How does a small protein grip a surface where greasy side chains lie among carboxylates? Covering the grease releases ordered water, but covering a charge is costly unless a polar partner takes the water's place. That is the problem posed by this site on YceD, the large ribosomal RNA subunit accumulation protein from Alteromonadaceae.

The target sequence is: MQKVKMPIEIDPIKSAQKRSDYSGVYLLENLKRLNDITLDKSGVVDVELCCKVDEQGLTVLLVDAQTDVLITCERCGGEMPYHLTFSTVFTPESKKVDEDLVPAEYEIVAVDEFGLINLRDLVEDELILSLPNFPKHEIDDCLISQDAMSWGEIDEQVSTKPNPFDVLKKLKTQKD

The starting design, an 80-residue minibinder, is: DEEEELEELIKEFKKRKNKSHGKQLLMMLLIFILKMRKLRRRMRRKKRKKNKDDEDDDEEEFEKLAKKFLEMLKKILKED

The predicted pose of the binder on its target:
Amino acid sequence: MQKVKMPIEIDPIKSAQKRSDYSGVYLLENLKRLNDITLDKSGVVDVELCCKVDEQGLTVLLVDAQTDVLITCERCGGEMPYHLTFSTVFTPESKKVDEDLVPAEYEIVAVDEFGLINLRDLVEDELILSLPNFPKHEIDDCLISQDAMSWGEIDEQVSTKPNPFDVLKKLKTQKD
Amino acid sequence: DEEEELEELIKEFKKRKNKSHGKQLLMMLLIFILKMRKLRRRMRRKKRKKNKDDEDDDEEEFEKLAKKFLEMLKKILKED
């Protein structure tokens, strides 16, 4: 069965009122930010979108997506396939909605001057956030011994300074 | 401003994406940008639920982490 292309932009208010559902794909080749950090741009992202108004009266877009990407193992330099998947509830930003009353698990997203959201950009954002912070095979699988090296010898008795991966861990959202 | 600095870093890492570790560094920058956006929305919600005086401490910690991360990336970029 041929798969249908997902819309790039949607009107969230109108789609939720109609209870619109979409099932289709984005082409990986069109996700330029994700392509810059992966090794193969062939393939598709499978996307399911359910638009509705929740019991509080909020417009919600329930998005599920999945794809397989090829990324680099940072320990051995080899290629590793990696499955990306997310399930996220988005709600458009609105002046009429008190953000304190929006459930914490909803992601509030900006709406453009025409009342539209870019669904493809949101899906790409969530896929990027689903990537491992430091992609690597298990140490045993790579057969790379512990480094017997010292790098950046510091320093005199100075505490270990955080590396970029440690800072990224501190920036985790509640979904991570 | 900070967004212009991040855009310039993206350009620089894109030029290096085919070099050793270049894609990983770009990935970390993109994840950083997206996580920072989510964190700023979370701090807005915390501000509305709590006293505004607490807002100054949270913003200062947020800014320290962002500066530290950007400085680490710039150092790596220079050493490459």

Every structure and outcome here is computed rather than measured, with effects on binding inferred from how predicted complexes are rated.

The binder lays its second helix across the target's hydrophobic I37, I128, L129 and L131. Nearby, binder K14 and K17 pair with target D36, and binder K38 with target E107 and E126. A script chooses the swaps, and each trial is built on and compared with the current lead, initially the starting design.

## Trial 1: Around the second helix

With H21Y, L34F, K38H and K49V, the modelled interface deteriorates sharply. In the current lead, binder H21 hydrogen-bonds to target E74, L34 rests on target D125, I128 and L129, and K49 only grazes target D100. A mostly neutral histidine would struggle to keep the salt bridges of K38, but the variant has no reliable pose in which to check this.

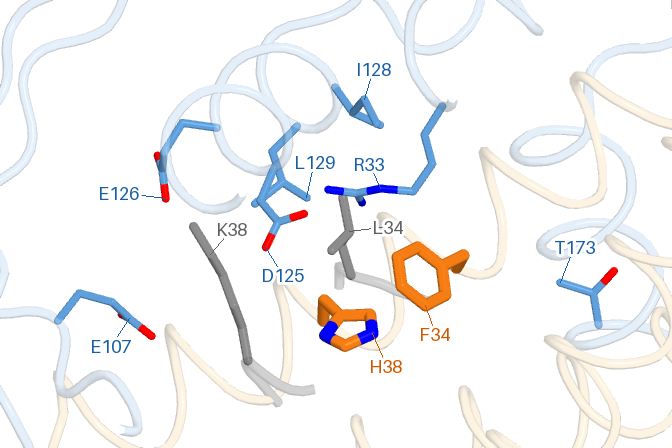
K38H and L34F near target E107, E126, I128 and L129, with old side chains gray, new ones orange and target residues blue. Only one of the repeated predictions is pictured each time, with dashes for its possible hydrogen bonds; the text follows the consensus of the predictions, so the two can differ.

## Trial 2: Trading polar and nonpolar

K23L, L34H, R41Y and F69R together come out far behind in the prediction, with no dependable binding geometry. Leucine cannot replace the side-chain hydrogen bonding of binder K23 to the backbone of target D36 and T38. Binder R41 had touched target I108, and F69 target P164 and L168. Polar groups at 34 and 69 may disrupt hydrophobic packing, though no swap is isolated.

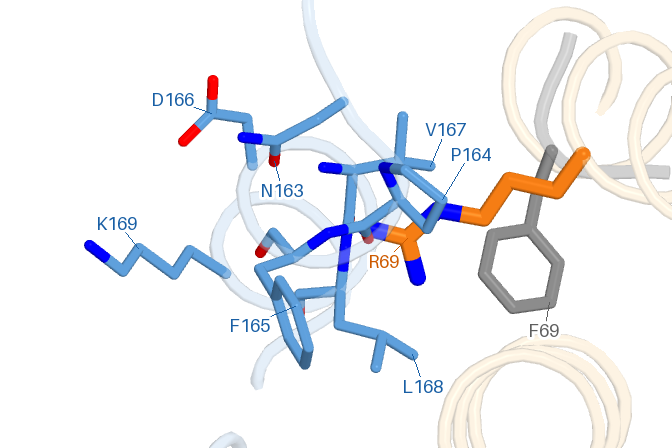
F69R, laid onto the earlier design's pose, near target P164 and L168.

## Trial 3: Charged side chains

The combination of K14E, K35R and R42K underperforms in silico, and its placement is uncertain. Binder K35 had leaned on target L129, while R42 had no stable partner. Both swaps preserve charge, so the likelier culprit is K14E, which puts an acid where lysine paired with target D36.

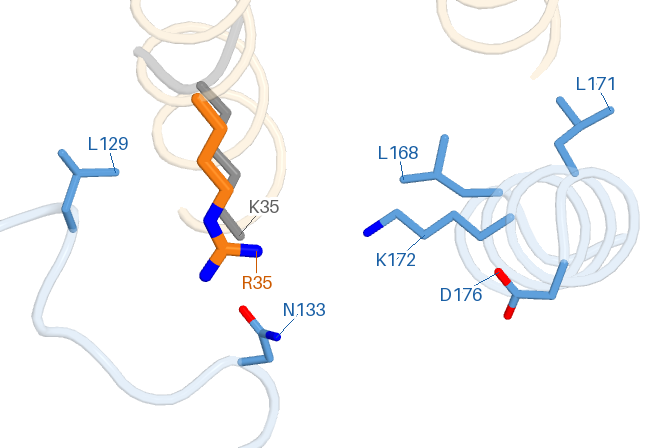
K35R near target L129 and N133.

## Trial 4: Position 27

M27F alone is predicted to bind much more weakly. Binder M27, on the second helix, fits against target I37, L131 and P135. The variant cannot be placed with confidence, but a reasonable inference is that flexible methionine follows this surface in a way a rigid ring cannot.

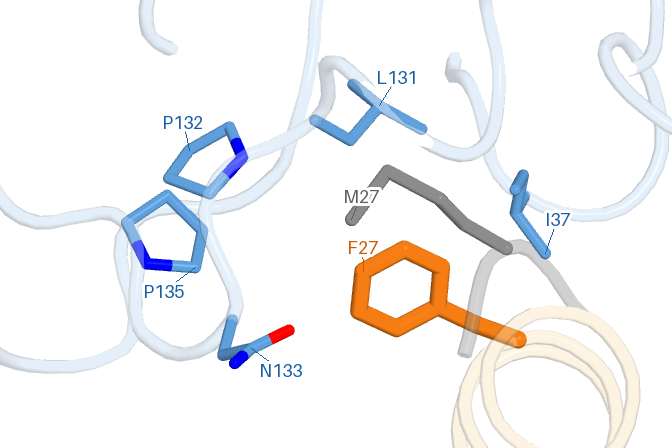
M27F among target I37, L131 and P135.

## Trial 5: Tyrosines, asparagine and leucine

H21Y, L26Y, K38N and R42L are expected to reduce affinity greatly, again without a trustworthy pose. Binder L26, which sits on target D36 and I37, becomes bulkier, and the histidine that bonds to target E74 is replaced. The binder also sheds positive charge at 38 and 42, which plausibly hurts on so acidic a surface.

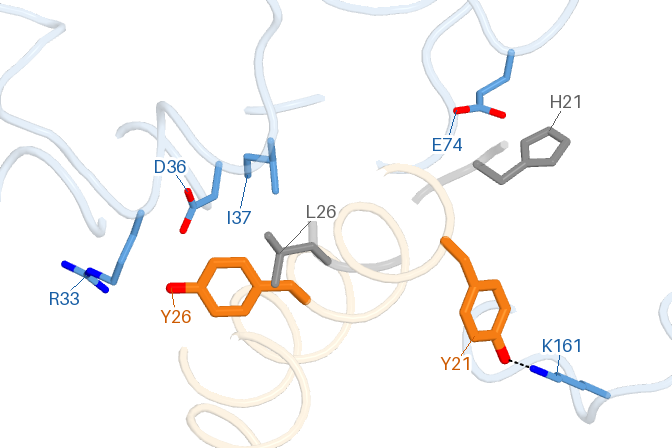
L26Y and H21Y near target D36, I37 and E74.

## Trial 6: Second and third helices

A variant carrying Q24R, L30I, L65I and F69K underperforms badly in silico. Binder Q24 had touched target E74 and bonded to the backbone of target N133, while L30 lay against target R33, I37 and I128. L65 had no lasting contact, and F69 loses its ring. Without a credible pose, the cause stays unresolved, and the starting design remains the current lead.

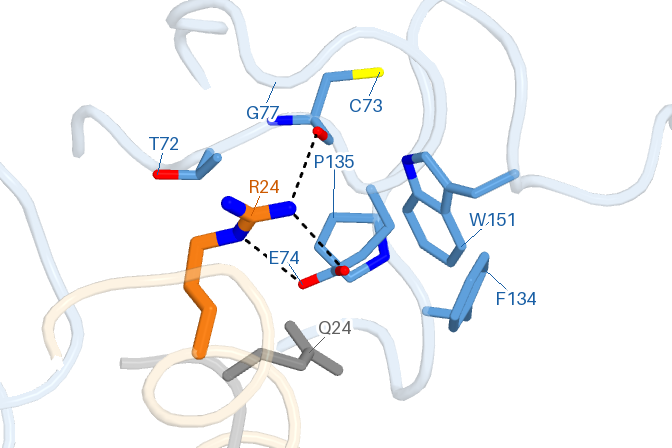
Q24R near target E74, F134 and P135.

## Trial 7: Position 30

With L30Y, the modelled interface improves. The binder shifts, and its new tyrosine keeps leucine's packing on target R33 and I37, gives up I128 and adds a hydrogen bond to D36. Tyrosine seems suited to this border, offering a ring to the nonpolar surface and a hydroxyl to the carboxylate. This single swap is carried forward.

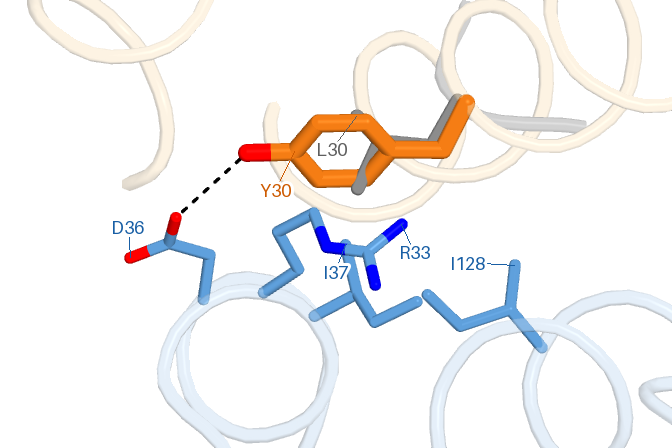
L30Y beside target R33, D36, I37 and I128.

## Trial 8: Along the second helix

I31Q, K35R and K38R come out ahead in the prediction. Binder I31 merely touched target I128. In the adjusted pose, Q31 packs against I128 and L129 and hydrogen-bonds to the backbone of I128 and L131. Binder R35 stays on target L129, while R38 leaves it but keeps the salt bridges to E107 and E126.

Glutamine's backbone bonds are an attractive explanation, although the swaps are not separated. All three enter the current lead, including K35R, which had been part of a losing set in trial 3.

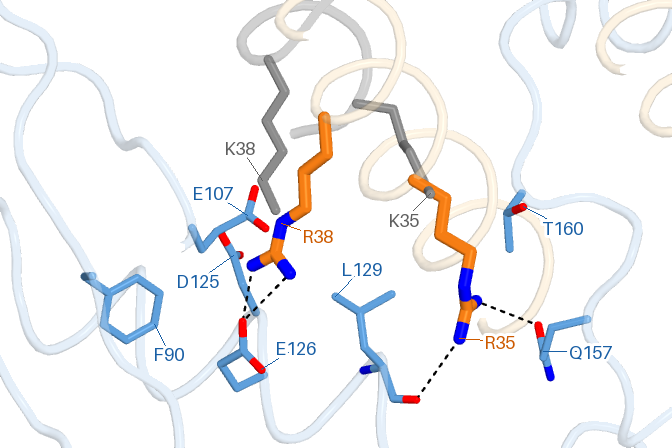
K38R and K35R near target E107, E126 and L129.

## Trial 9: Across the three helices

L6F, E12I, L34I and L65M leave predicted binding essentially unchanged. The pose moves, yet binder I34 meets the same target residues as leucine did: D125, I128 and L129. The other positions make no persistent target contact before or after. Either aliphatic isomer apparently serves at 34, and none of these swaps is kept.

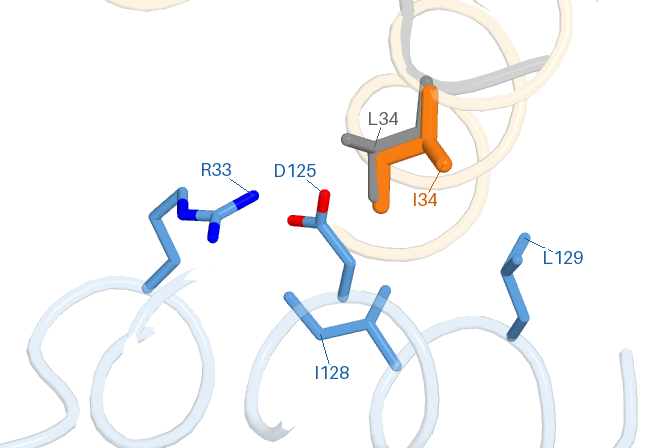
L34I against target D125, I128 and L129.

## Trial 10: Position 45

R45K comes out level in the prediction. In the current lead, binder R45, far along the second helix, bonds to the backbone of target E99 and touches E99 and I108. Lysine keeps the E99 interactions and loses I108 as the pose shifts. That suggests arginine is not specifically needed here, but the current lead stays.

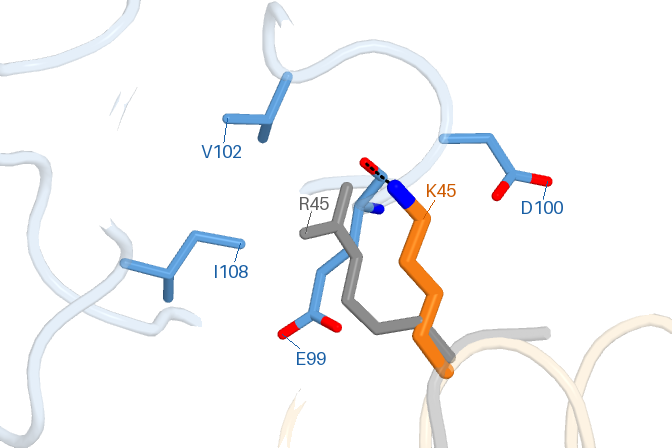
R45K near target E99 and I108.

## Trial 11: Aromatics and a valine

L34Y, M36V and R41W are predicted to bind more weakly. Binder Y34 retains the old packing and adds a hydrogen bond to target R33, W41 reaches target E99 as well as I108, and V36 stays out of contact. In the shifted pose, binder Y30 gains target I128 and R42 bonds to the backbone of target A104, while R45 loses I108.

The added contacts do not explain the decline. Ring bulk at 34, or the lost charge at 41, may contribute.

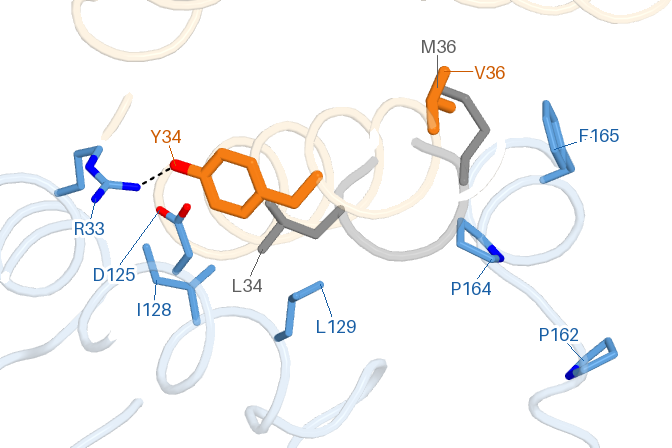
L34Y and M36V, with target R33, D125, I128 and L129.

## Trial 12: Position 66

After A66I, the modelled interface is neither better nor worse. Alanine on the binder's third helix has no regular target partner, and isoleucine only brushes target L168 in an altered pose. So glancing a contact probably buries little surface, and the swap is not retained.

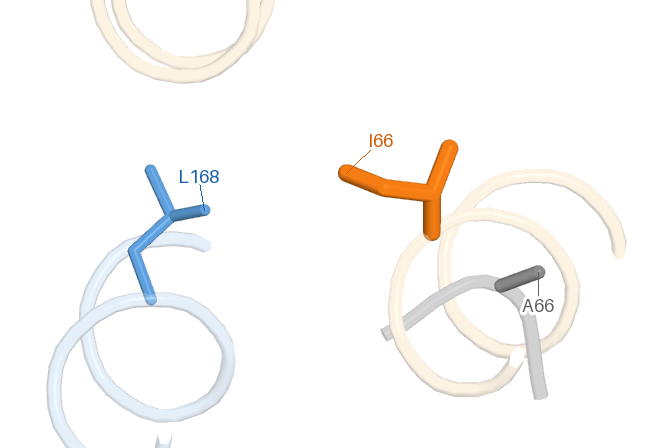
A66I near target L168, with the old binder laid onto the new pose.

## Trial 13: Peripheral positions

L9Y, E12D, R40I and L65Y fall far behind in the prediction. None of these binder positions had a consistent target contact. Now Y9 meets target P164, I40 and Y65 skim target K172 and L171, and D12 remains unengaged. As the pose changes, binder E2 picks up target K170, but K17 loses its salt bridge to target D36. Contacts with the target's tail may be a poor exchange for that charge pair.

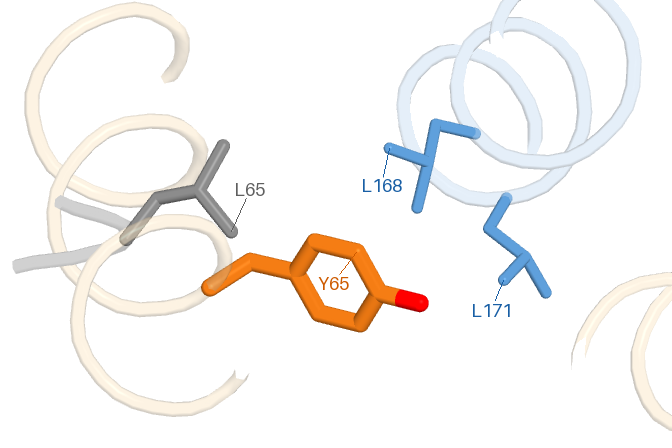
L65Y near target L168 and L171, with the old binder laid onto the new pose.

## Trial 14: Positions 27, 30 and 65

M27F, Y30M and L65R are expected to reduce affinity substantially. Binder F27 adds target I128 and P132 to methionine's I37, L131 and N133. M30 covers target R33, I37 and I128 but forfeits the hydrogen bond to D36, and R65 finds no partner. The binder shifts, and its H21 loses the bond to target E74. Trials 4 and 7 cast suspicion on both second-helix swaps, despite the wider packing.

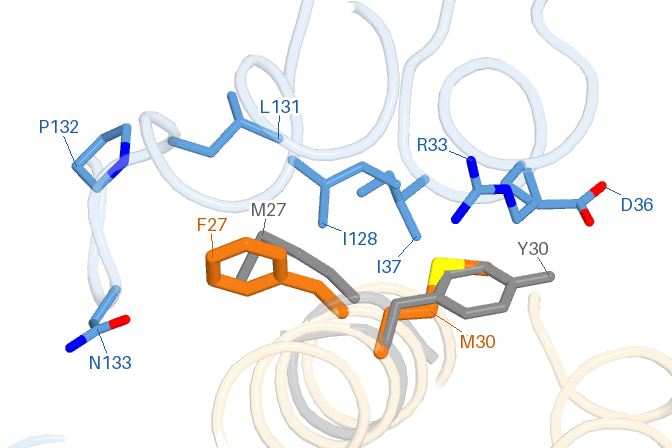
M27F and Y30M among target R33, D36, I37, I128 and L131.

## Trial 15: An acid and two phenylalanines

The modelled interface deteriorates markedly with K17E, L29F and R38F. Binder E17 hardly reaches target D36, where lysine made a salt bridge. F38 still touches target E107 but cannot pair with it or with E126, and F29 stays off the target. Binder K23 gains a bond to the backbone of target T38 in the new pose, which seems inadequate compensation for the lost charge pairs.

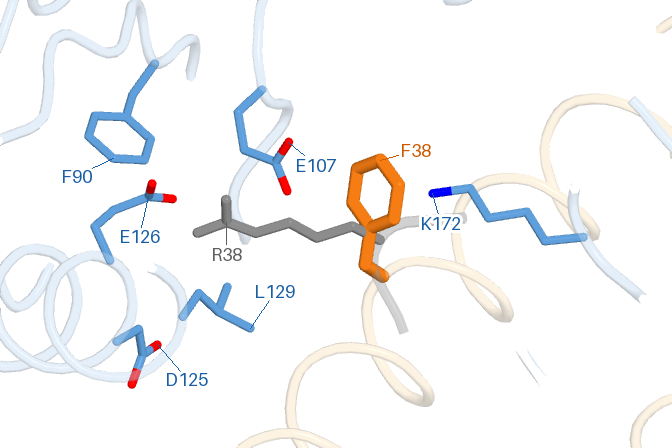
R38F near target E107 and E126.

## Trial 16: Both ends of the second helix

With K23R, L34I, R45H and L65E, the design outperforms the current lead in silico. Binder R23 keeps its packing on target I37 and L39, and H45 on target E99 and I108, but they lose backbone hydrogen bonds to D36 and E99, respectively. I34 preserves leucine's contacts, and E65 has none.

The pose shifts, and the unchanged binder R42 gains a bond to the backbone of target Y106. A better overall seating may be responsible, since the swapped residues' own contacts do not account for the gain. All four swaps are carried forward.

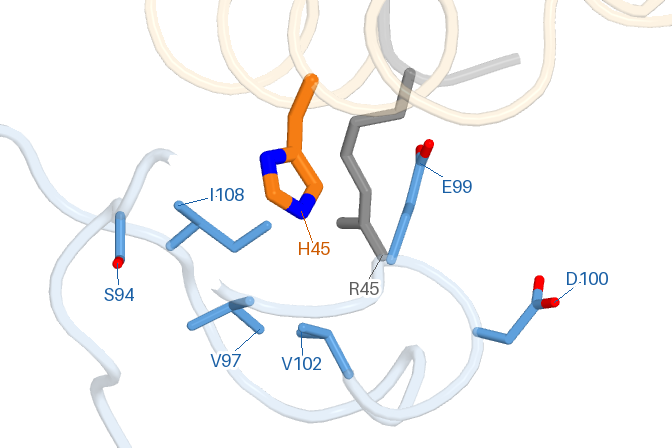
R45H near target E99 and I108.

## Trial 17: Position 20

S20P makes no appreciable difference in silico. The serine, in the loop before the binder's second helix, has no settled contact, whereas proline meets target W151. Binder K14 and F69 also gain packing on target D36 and P164. The loop appears to tolerate proline, but these additions bring no predicted benefit, and serine stays.

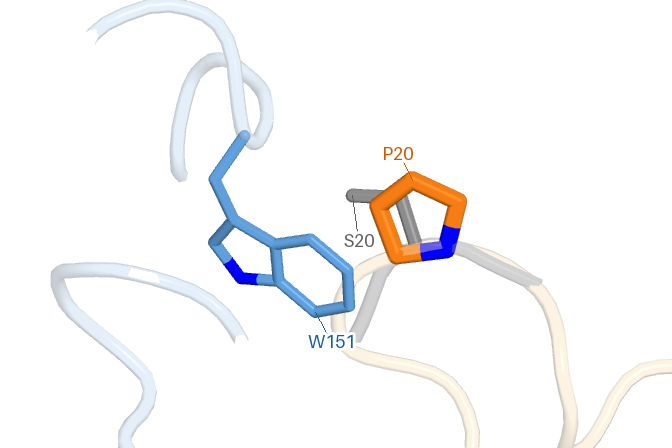
S20P beside target W151, with the old binder laid onto the new pose.

## Trial 18: Positions 24, 45 and 72

Q24I, H45R and M72E come out behind in the prediction. Binder I24 packs on target F134, whereas glutamine touched E74. R45 stays on target E99, loses I108 and bonds to the backbone of V97, while E72 makes no stable contact. With the pose displaced, binder K14 gains packing on target D36, but H21 loses its bond to E74. Letting go of E74 may matter, though no swap can be blamed alone.

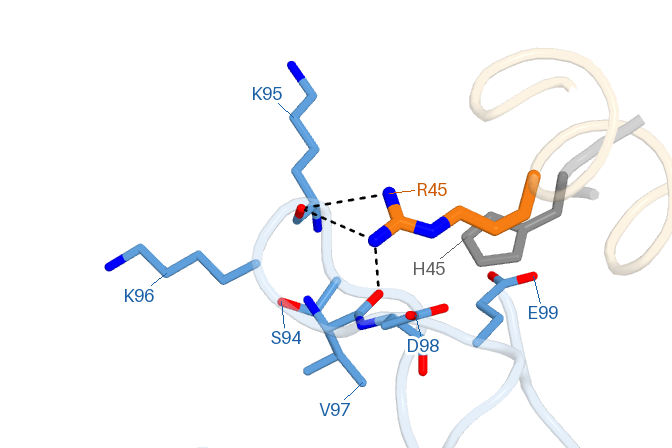
H45R near target V97, D98 and E99, with the old binder laid onto the new pose.

The overall best is the design from trial 16, carrying K23R, L30Y, I31Q, L34I, K35R, K38R, R45H and L65E. It is predicted to bind far more tightly than the start, with a confidently modelled interface.

Its sequence is: DEEEELEELIKEFKKRKNKSHGRQLLMMLYQFIIRMRRLRRRMRHKKRKKNKDDEDDDEEEFEKEAKKFLEMLKKILKED

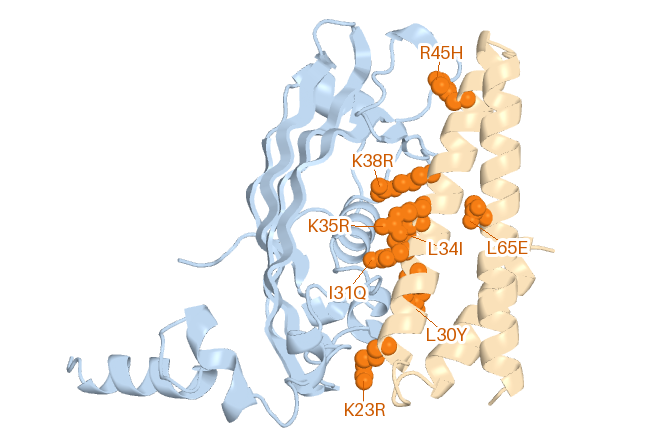
The final complex, with the target pale blue, the binder pale orange and side chains that differ from the start as orange spheres.

So what does this target want? The predictions favor a binder helix with methionine at 27 and leucine or isoleucine at 34, covering target I37, I128, L129 and L131, with binder R23 and L26 also resting on I37. At the edges of that patch, they favor side chains that both pack and hydrogen-bond. Tyrosine at 30, reaching target D36, is the only gain traced to a single swap. Glutamine at 31, reaching the target backbone, is supported as part of a set.

Around this center, the predictions favor positive charge at binder 14 and 17 for target D36, and at 38 for target E107 and E126. In the best model, binder H21 and Q24 hold target E74, R41 and R42 bond to the backbone of target I108 and Y106, and K49 pairs with target D98. Position 45 appears to accept arginine, lysine or histidine.

The clearest thing to avoid is phenylalanine at 27. With less certainty, because those swaps came in groups, the predictions also disfavor rings at 34, acids facing D36, loss of the charge at 38, and peripheral packing gained at the expense of the polar contacts with D36 and E74.